Replacements in a minibinder against molybdopterin-guanine dinucleotide biosynthesis protein B

The starting design was an 89-residue helical minibinder that lay mainly against surface loops of its target, molybdopterin-guanine dinucleotide biosynthesis protein B. All structures and effects on binding came from prediction, not from laboratory measurement.

Target sequence: MRIPIYSIVAYSGTGKTTLIEKLIPALGARGLRVAVIKHDAHEFDIDRKGKDSWRFTKAGAAVTVVVSATKAAIMENRPVPIERLIEQITDVDVIITEGYKHGPWPKIALMRSGNNKPLPLPPEECLAVMADVTVDTDVPLLPLGDAEALADFLLRDMRENARKE

Starting design: PTEAERKEAEWLRFDAAFMRNRKRFKSLIDRAAARIPDPDARAELLNRYHYFSGPDDADAGRAEIRKWAAIVRDNGLDDLADGLLEHIQ

Modelled complex:
């Protein structure tokens, strides 16, 4: 059975990161182990400058791995297709992507009325919409920022899809 | 209108134009990716496109599309790169 993947999409200022920060423990309380794929639009360094692992990466290592007794980090120092990253994610029950608006996975779209930005996708292209106002749509509508409601919704969706497979 | 209001309006126009043309952008990106033999260039192109949500800055959004076109052109696909640039607002 494939790990279900859901993409949370929003324009900036809508509360996407805050929602995911609350969603992780909400899903955990329901017995689910969560993986998150975060998009960073800027080039980023996970390592501190000057550390041994940073030096190996600067020297041209295509992959740098750091391990301890309690965690590991794998740094791919090259472009990696998201599908390959997903293949490496094991022992989780659900994958959440922060963004990935133009990808193939079910979308939870967020809209905040006060920021003067539209819904990031047409509602009919979304699995659900989270908003602080009523949106005229047949697609499920959840209160903006309600991580508990979203967790219940996703668990229900995962259970329904498991029966269809 | 204030500078902030002008920038917001410009971003909204950019975003609306991009969303109007998103099937064309997807088609061009998919066709380019199918013809780019270098796996790193192909992965970078697809990653940039799939994650594109842009910052709240139309200039940054246009710069990102120019990066897509540059990857495509550097791989010899001038017609597809020109297609991407055709819809920059």
């Amino acid at each position: 059975m494939r790990i279900p993947i859901y993409s949370i999409v929003a324009y900036s200022g809508t509360g996407k990161t805050t929602l995911i920060e609350k969603l992780i423990p909400a899903l955990g309380a329901r017995g689910l182990r969560v993986a998150v794929i975060k998009h960073d639009a800027h080039e980023f360094d996970i390592d501190r400058k000057g550390k041994d692992s940073w030096r190996f990466t600067k020297a041209g290592a295509a992959v740098t791995v750091v391990v301890s007794a309690t965690k590991a980090a794998i740094m791919e120092n090259r472009p990696v297709p998201i599908e390959r990253l997903i293949e490496q994610i094991t022992d989780v029950d659900v994958i959440i992507t922060e963004g990935y608006k133009h990808g193939p996975w079910p979308k939870i779209a967020l809209m905040r009325s006060g920021n003067n930005k539209p819904l990031p996708l047409p509602p009919e292209e979304c699995l659900a919409v989270m908003a602080d106002v009523t949106v005229d749509t047949d697609v499920p509508l959840l209160p903006l920022g309600d991580a508990e409601a979203l967790a219940d919704f996703l668990l229900r969706d995962m259970r329904e899809n498991a029966r269809k497979e | 209108p204030t500078e902030a209001e002008r920038k917001e309006a410009e971003w909204l126009r950019f975003d609306a134009a991009f969303m109007r043309n998103r099937k064309r952008f997807k088609s061009l990106i998919d066709r380019a990716a199918a013809r780019i033999p270098d796996p790193d260039a192909r992965a970078e192109l697809l990653n940039r496109y799939h994650y594109f949500s842009g910052p709240d800055d139309a200039d940054a959004g246009r710069a990102e599309i120019r990066k897509w076109a540059a990857i495509v052109r550097d791989n010899g696909l001038d017609d597809l790169a020109d297609g991407l640039l055709e819809h920059i607002q």

On binder helix 1, W11 and D15 met target Y11, F18 and M19 rested on target H102 and K101, and R22 formed a salt bridge with target E125. Helix 2 ran along target P79 to P81 and placed its H50 and Y51 against target Y100. In the following loop, binder D56 engaged target S12 and K117. Each trial altered the template, the best binder design up to that point.

Trial 1. Carrying M19D, A43L, N47Q and Y51I, the binder was predicted to be far weaker than the template. The replacements affected several contact sites, including the hydrogen bond from binder N47 to the backbone of target V80. No reliable binding arrangement emerged, so the loss could not be traced to any one of them.

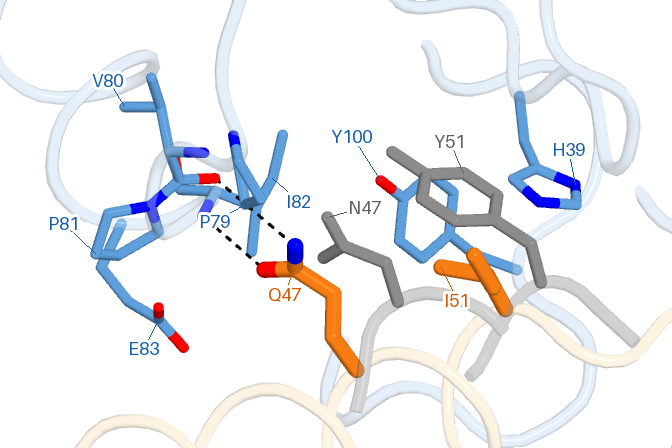
Y51I and N47Q near target H39, V80 and Y100, with old side chains gray, new ones orange and target residues blue. Here and below, any dashes link polar atoms that lie close in one sampled model; the text follows the consensus of the predictions, so the two can differ.

Trial 2. When D15L, R22W, N47I and Y51W were modeled, the complex was destabilized. The tryptophan at position 51 reached more of the target, including I37 and I82. However, the other hydrophobic replacements gave up hydrogen bonds to target Y11 and V80 and the salt bridge to target E125, and binder D56 lost its partners. The added packing apparently did not repay these losses.

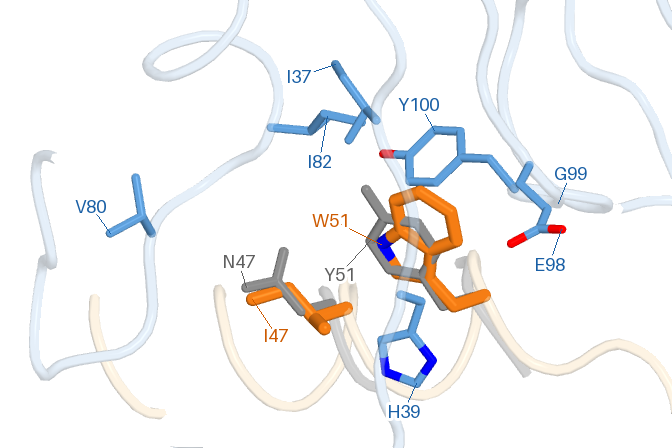
Y51W and N47I beside target I37, H39, V80, I82 and Y100.

Trial 3. With H50W and F52Y included, the binder was expected to track the template closely. Binder W50 spread over target I82, P104 and W105 but lacked the histidine's hydrogen bonds, while binder Y52 added packing against target H102. Gains and losses may have canceled, and neither replacement was kept.

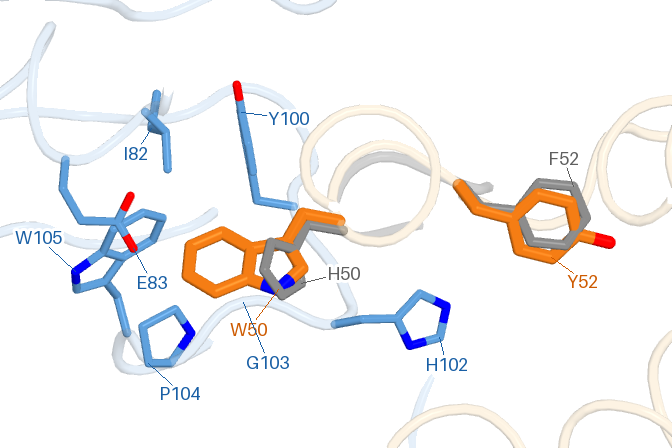
H50W and F52Y with target I82, Y100, H102, P104 and W105.

Trial 4. The replacements K7R, E8A, M19Q and H50G worsened predicted affinity. Binder positions 7 and 8 had little contact to lose. G50 retained backbone hydrogen bonds to target K101 and H102 but had no side chain to engage target Y100, and Q19 only grazed target K101. Lost side-chain contact at these two positions was the likeliest cause.

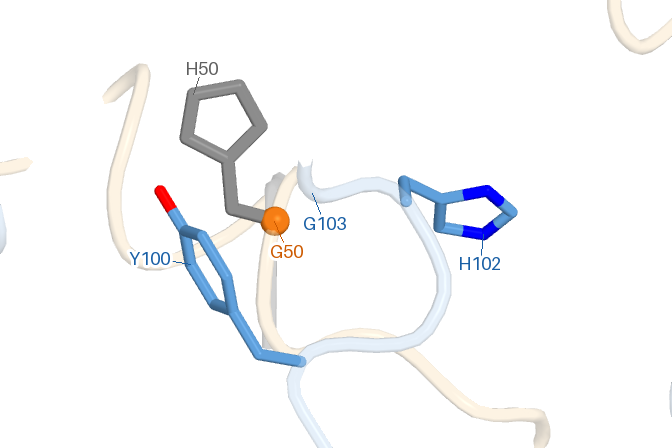
H50G beside target Y100, H102 and G103.

Trial 5. Carrying D15P, R22K, F52H and D56P, the binder was computed to be much weaker and could not be placed with confidence. Binder D15 had hydrogen-bonded to target Y11, and D56 to target S12. Proline could supply neither bond and may also have distorted helix 1, although its effect was not isolated.

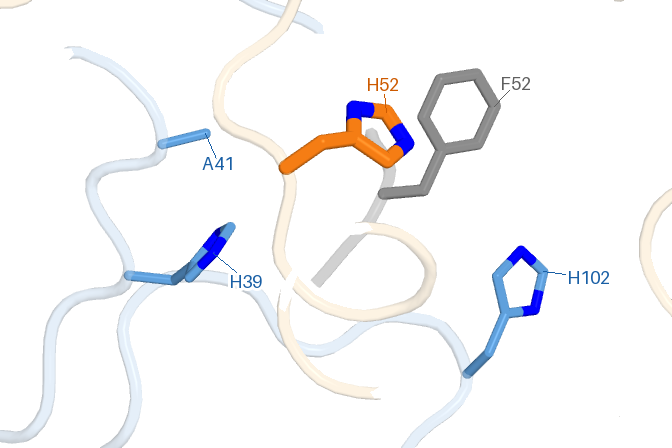
F52H near target H39, A41 and H102.

Trial 6. When H50M was modeled alone, the complex was stabilized, and this design became the template. Methionine gave up the hydrogen bond to target Y100, preserved the backbone bonds to target K101 and H102, and gained packing against target I82 and G103. A flexible, nonpolar side chain seemed to suit this partly hydrophobic site, reaching I82 as tryptophan had without sacrificing the backbone pairing.

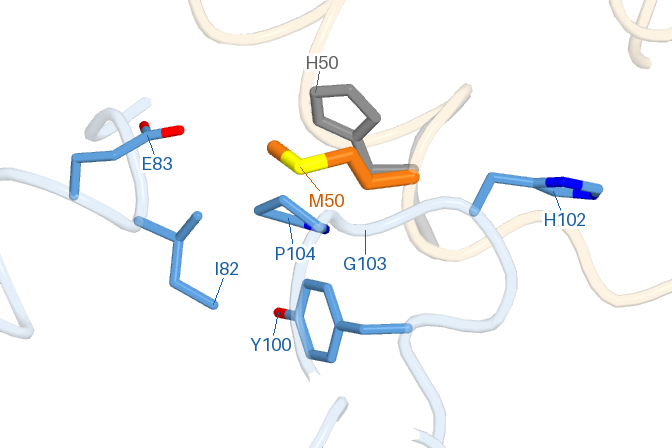
H50M among target I82, Y100, H102 and G103.

Trial 7. With F18W and Y51Q included, the binder was expected to underperform the template. W18 still lay against target H102, and Q51 added hydrogen bonds to target H39 and Y100, while binder M19 shifted from target K101 to P122. These contacts did not readily explain the decline.

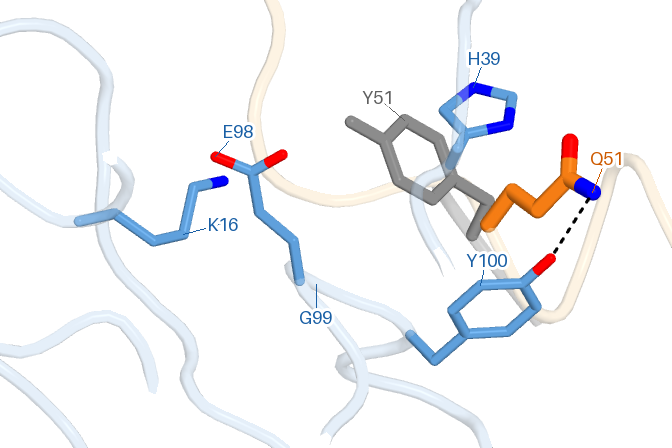
Y51Q near target K16, H39 and Y100.

Trial 8. The pair Y51K and D56K sharply worsened predicted affinity and left no dependable model of the complex. Binder D56 had paired with target K117, so reversing its charge may have introduced repulsion. Y51K also put a positive charge where an aromatic ring had met target H39 and Y100.

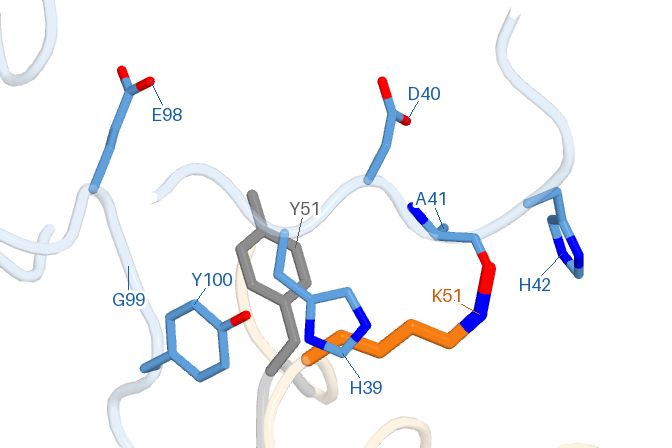
Y51K beside target H39, H42, E98 and Y100.

Trial 9. Carrying Y51G and S53N, the binder was predicted to be stronger, and both replacements entered the template. With the tyrosine ring gone, the backbone of G51 hydrogen-bonded to target H39. Position 53 exchanged packing against target K101 for a hydrogen bond to the backbone of target A10. Binder M19 also reached target L121, although binder D56 lost its polar contacts. Removing bulk may have let this segment settle more favorably, but the two replacements were not tested separately.

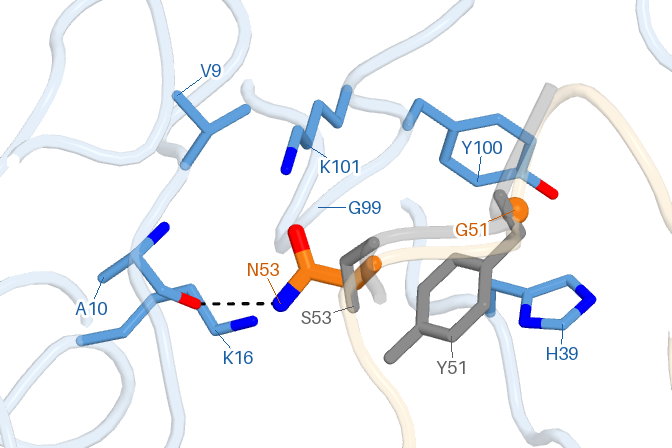
Y51G and S53N with target A10, H39, Y100 and K101.

Trial 10. When E10D was modeled, the complex was essentially unaffected. The replacement shortened a helix 1 side chain while preserving its charge, and neither version made lasting contact with the target. The template was left as it was.

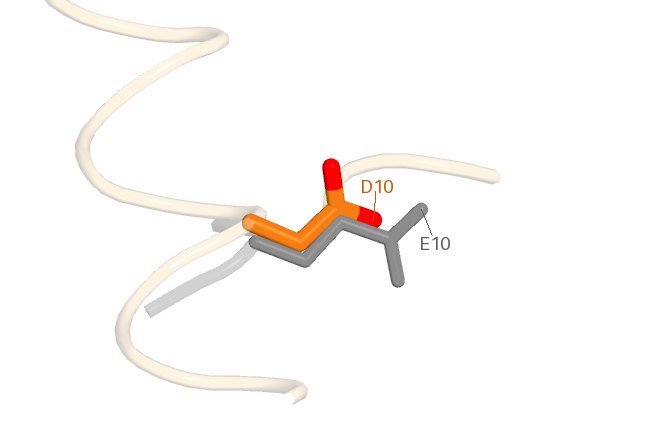
E10D on the binder, with no target residue close enough to be drawn.

Trial 11. With L12G, D15F, D40N and Y49K included, the binder was expected to fall far below the template, and its position on the target became uncertain. F15 could not reproduce the aspartate's hydrogen bond to target Y11, and K49 lacked the ring that had rested on target H102. Glycine may also have loosened helix 1.

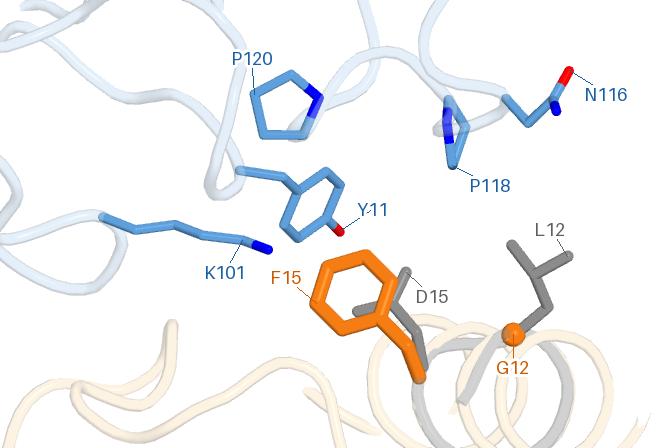
D15F and L12G laid onto the earlier design's pose, near target Y11, N116 and P118.

Trial 12. The replacements E10D, R20K, D40V and A60E improved predicted affinity, and all were carried forward. V40 offered target P79 a nonpolar neighbor in place of a charged one. On helix 3, E60 formed a hydrogen bond to target H42 where alanine had made no steady contact, and binder D56 regained target S12 and K117. Positions 10 and 20 stayed out of contact, making V40 and E60 the more plausible contributors, though neither was isolated.

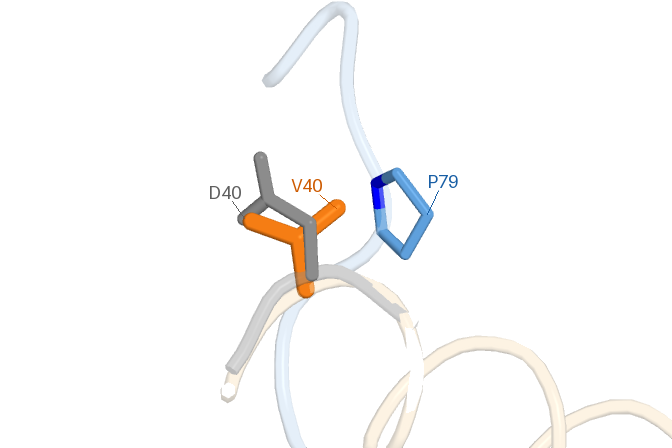
D40V beside target P79.

Trial 13. Carrying N53H and G54K, the binder was predicted to be far weaker than the template. H53 lost the asparagine's hold on target A10 and Y11 and merely brushed target A41, while K54 found no stable partner. Hydrogen bonds from binder E8 to target N116 and binder E60 to target H42 also disappeared, suggesting that the bulkier loop disturbed the wider fit.

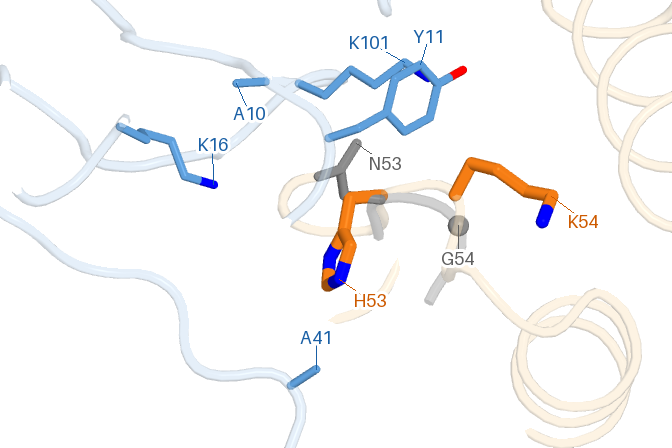
N53H and G54K near target A10, Y11 and A41.

Trial 14. When L12Q, M19D, N47R and G51R were modeled, the complex was severely destabilized, with no trustworthy pose. D19 put a short, charged side chain where methionine had contacted target K101 and L121. The arginines may have crowded target H39 and V80, the hydrogen-bond partners of this stretch of helix 2.

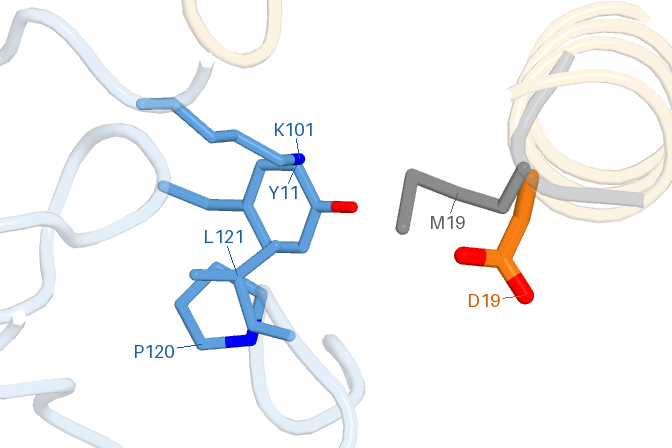
M19D laid onto the earlier design's pose, near target Y11, K101, P120 and L121.

Trial 15. With L12E, A43L, G51I and E60N included, the binder was expected to underperform the template by a wide margin. I51 touched target H39 and Y100, but the backbone hydrogen bonds from binder positions 47 and 51 to H39 were lost. L43 no longer contacted target V80, and the shorter N60 did not hold target H42. Extra bulk at positions 43 and 51 may have displaced helix 2.

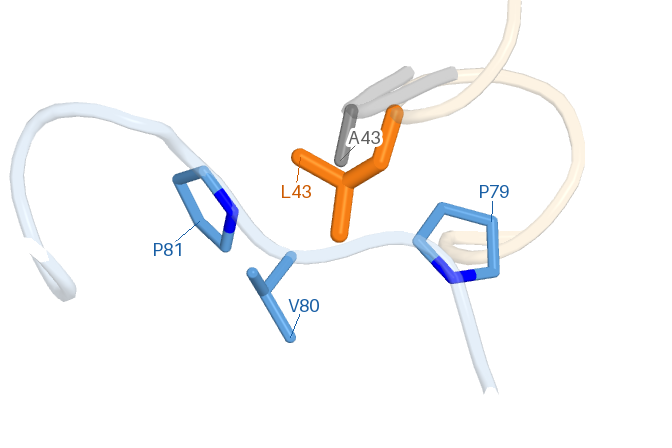
A43L beside target P79, V80 and P81.

The best design was that of trial 12, which differed from the start by E10D, R20K, D40V, H50M, Y51G, S53N and A60E. It was predicted to bind far better than the starting design, with a confidently modeled interface.

Final design: PTEAERKEADWLRFDAAFMKNRKRFKSLIDRAAARIPDPVARAELLNRYMGFNGPDDADEGRAEIRKWAAIVRDNGLDDLADGLLEHIQ

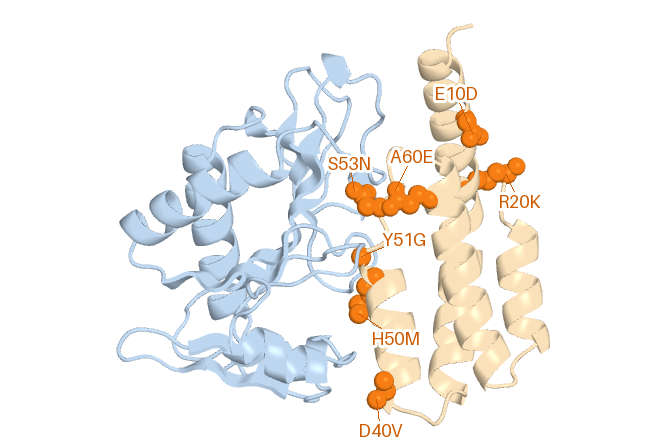
The final complex, with the target pale blue, the binder pale orange and side chains that differ from the start as orange spheres.

The predictions favored a binder whose helix 2 ended in backbone hydrogen bonds to target H39, K101 and H102. They favored methionine at binder position 50, against target I82, and glycine at 51 together with asparagine at 53, which bonded to target A10. Along target P79 to P81, the preferred design placed compact, nonpolar V40 and A43 beside hydrogen-bonding N47. Binder W11, F18 and Y49 supplied aromatic packing against target Y11 and H102, and M19 lay against target K101 and L121. Charged binder residues completed the interface: D15 with target Y11, R22 with E125, D56 with S12 and K117, and E60 with H42.

The predictions disfavored designs with bulky or positive replacements at binder positions 51, 53 and 54, polar residues at 19, glycine at 50, or loss of aspartate at 15 or 56. Each of these appeared only alongside other replacements, so its individual cost remained an inference.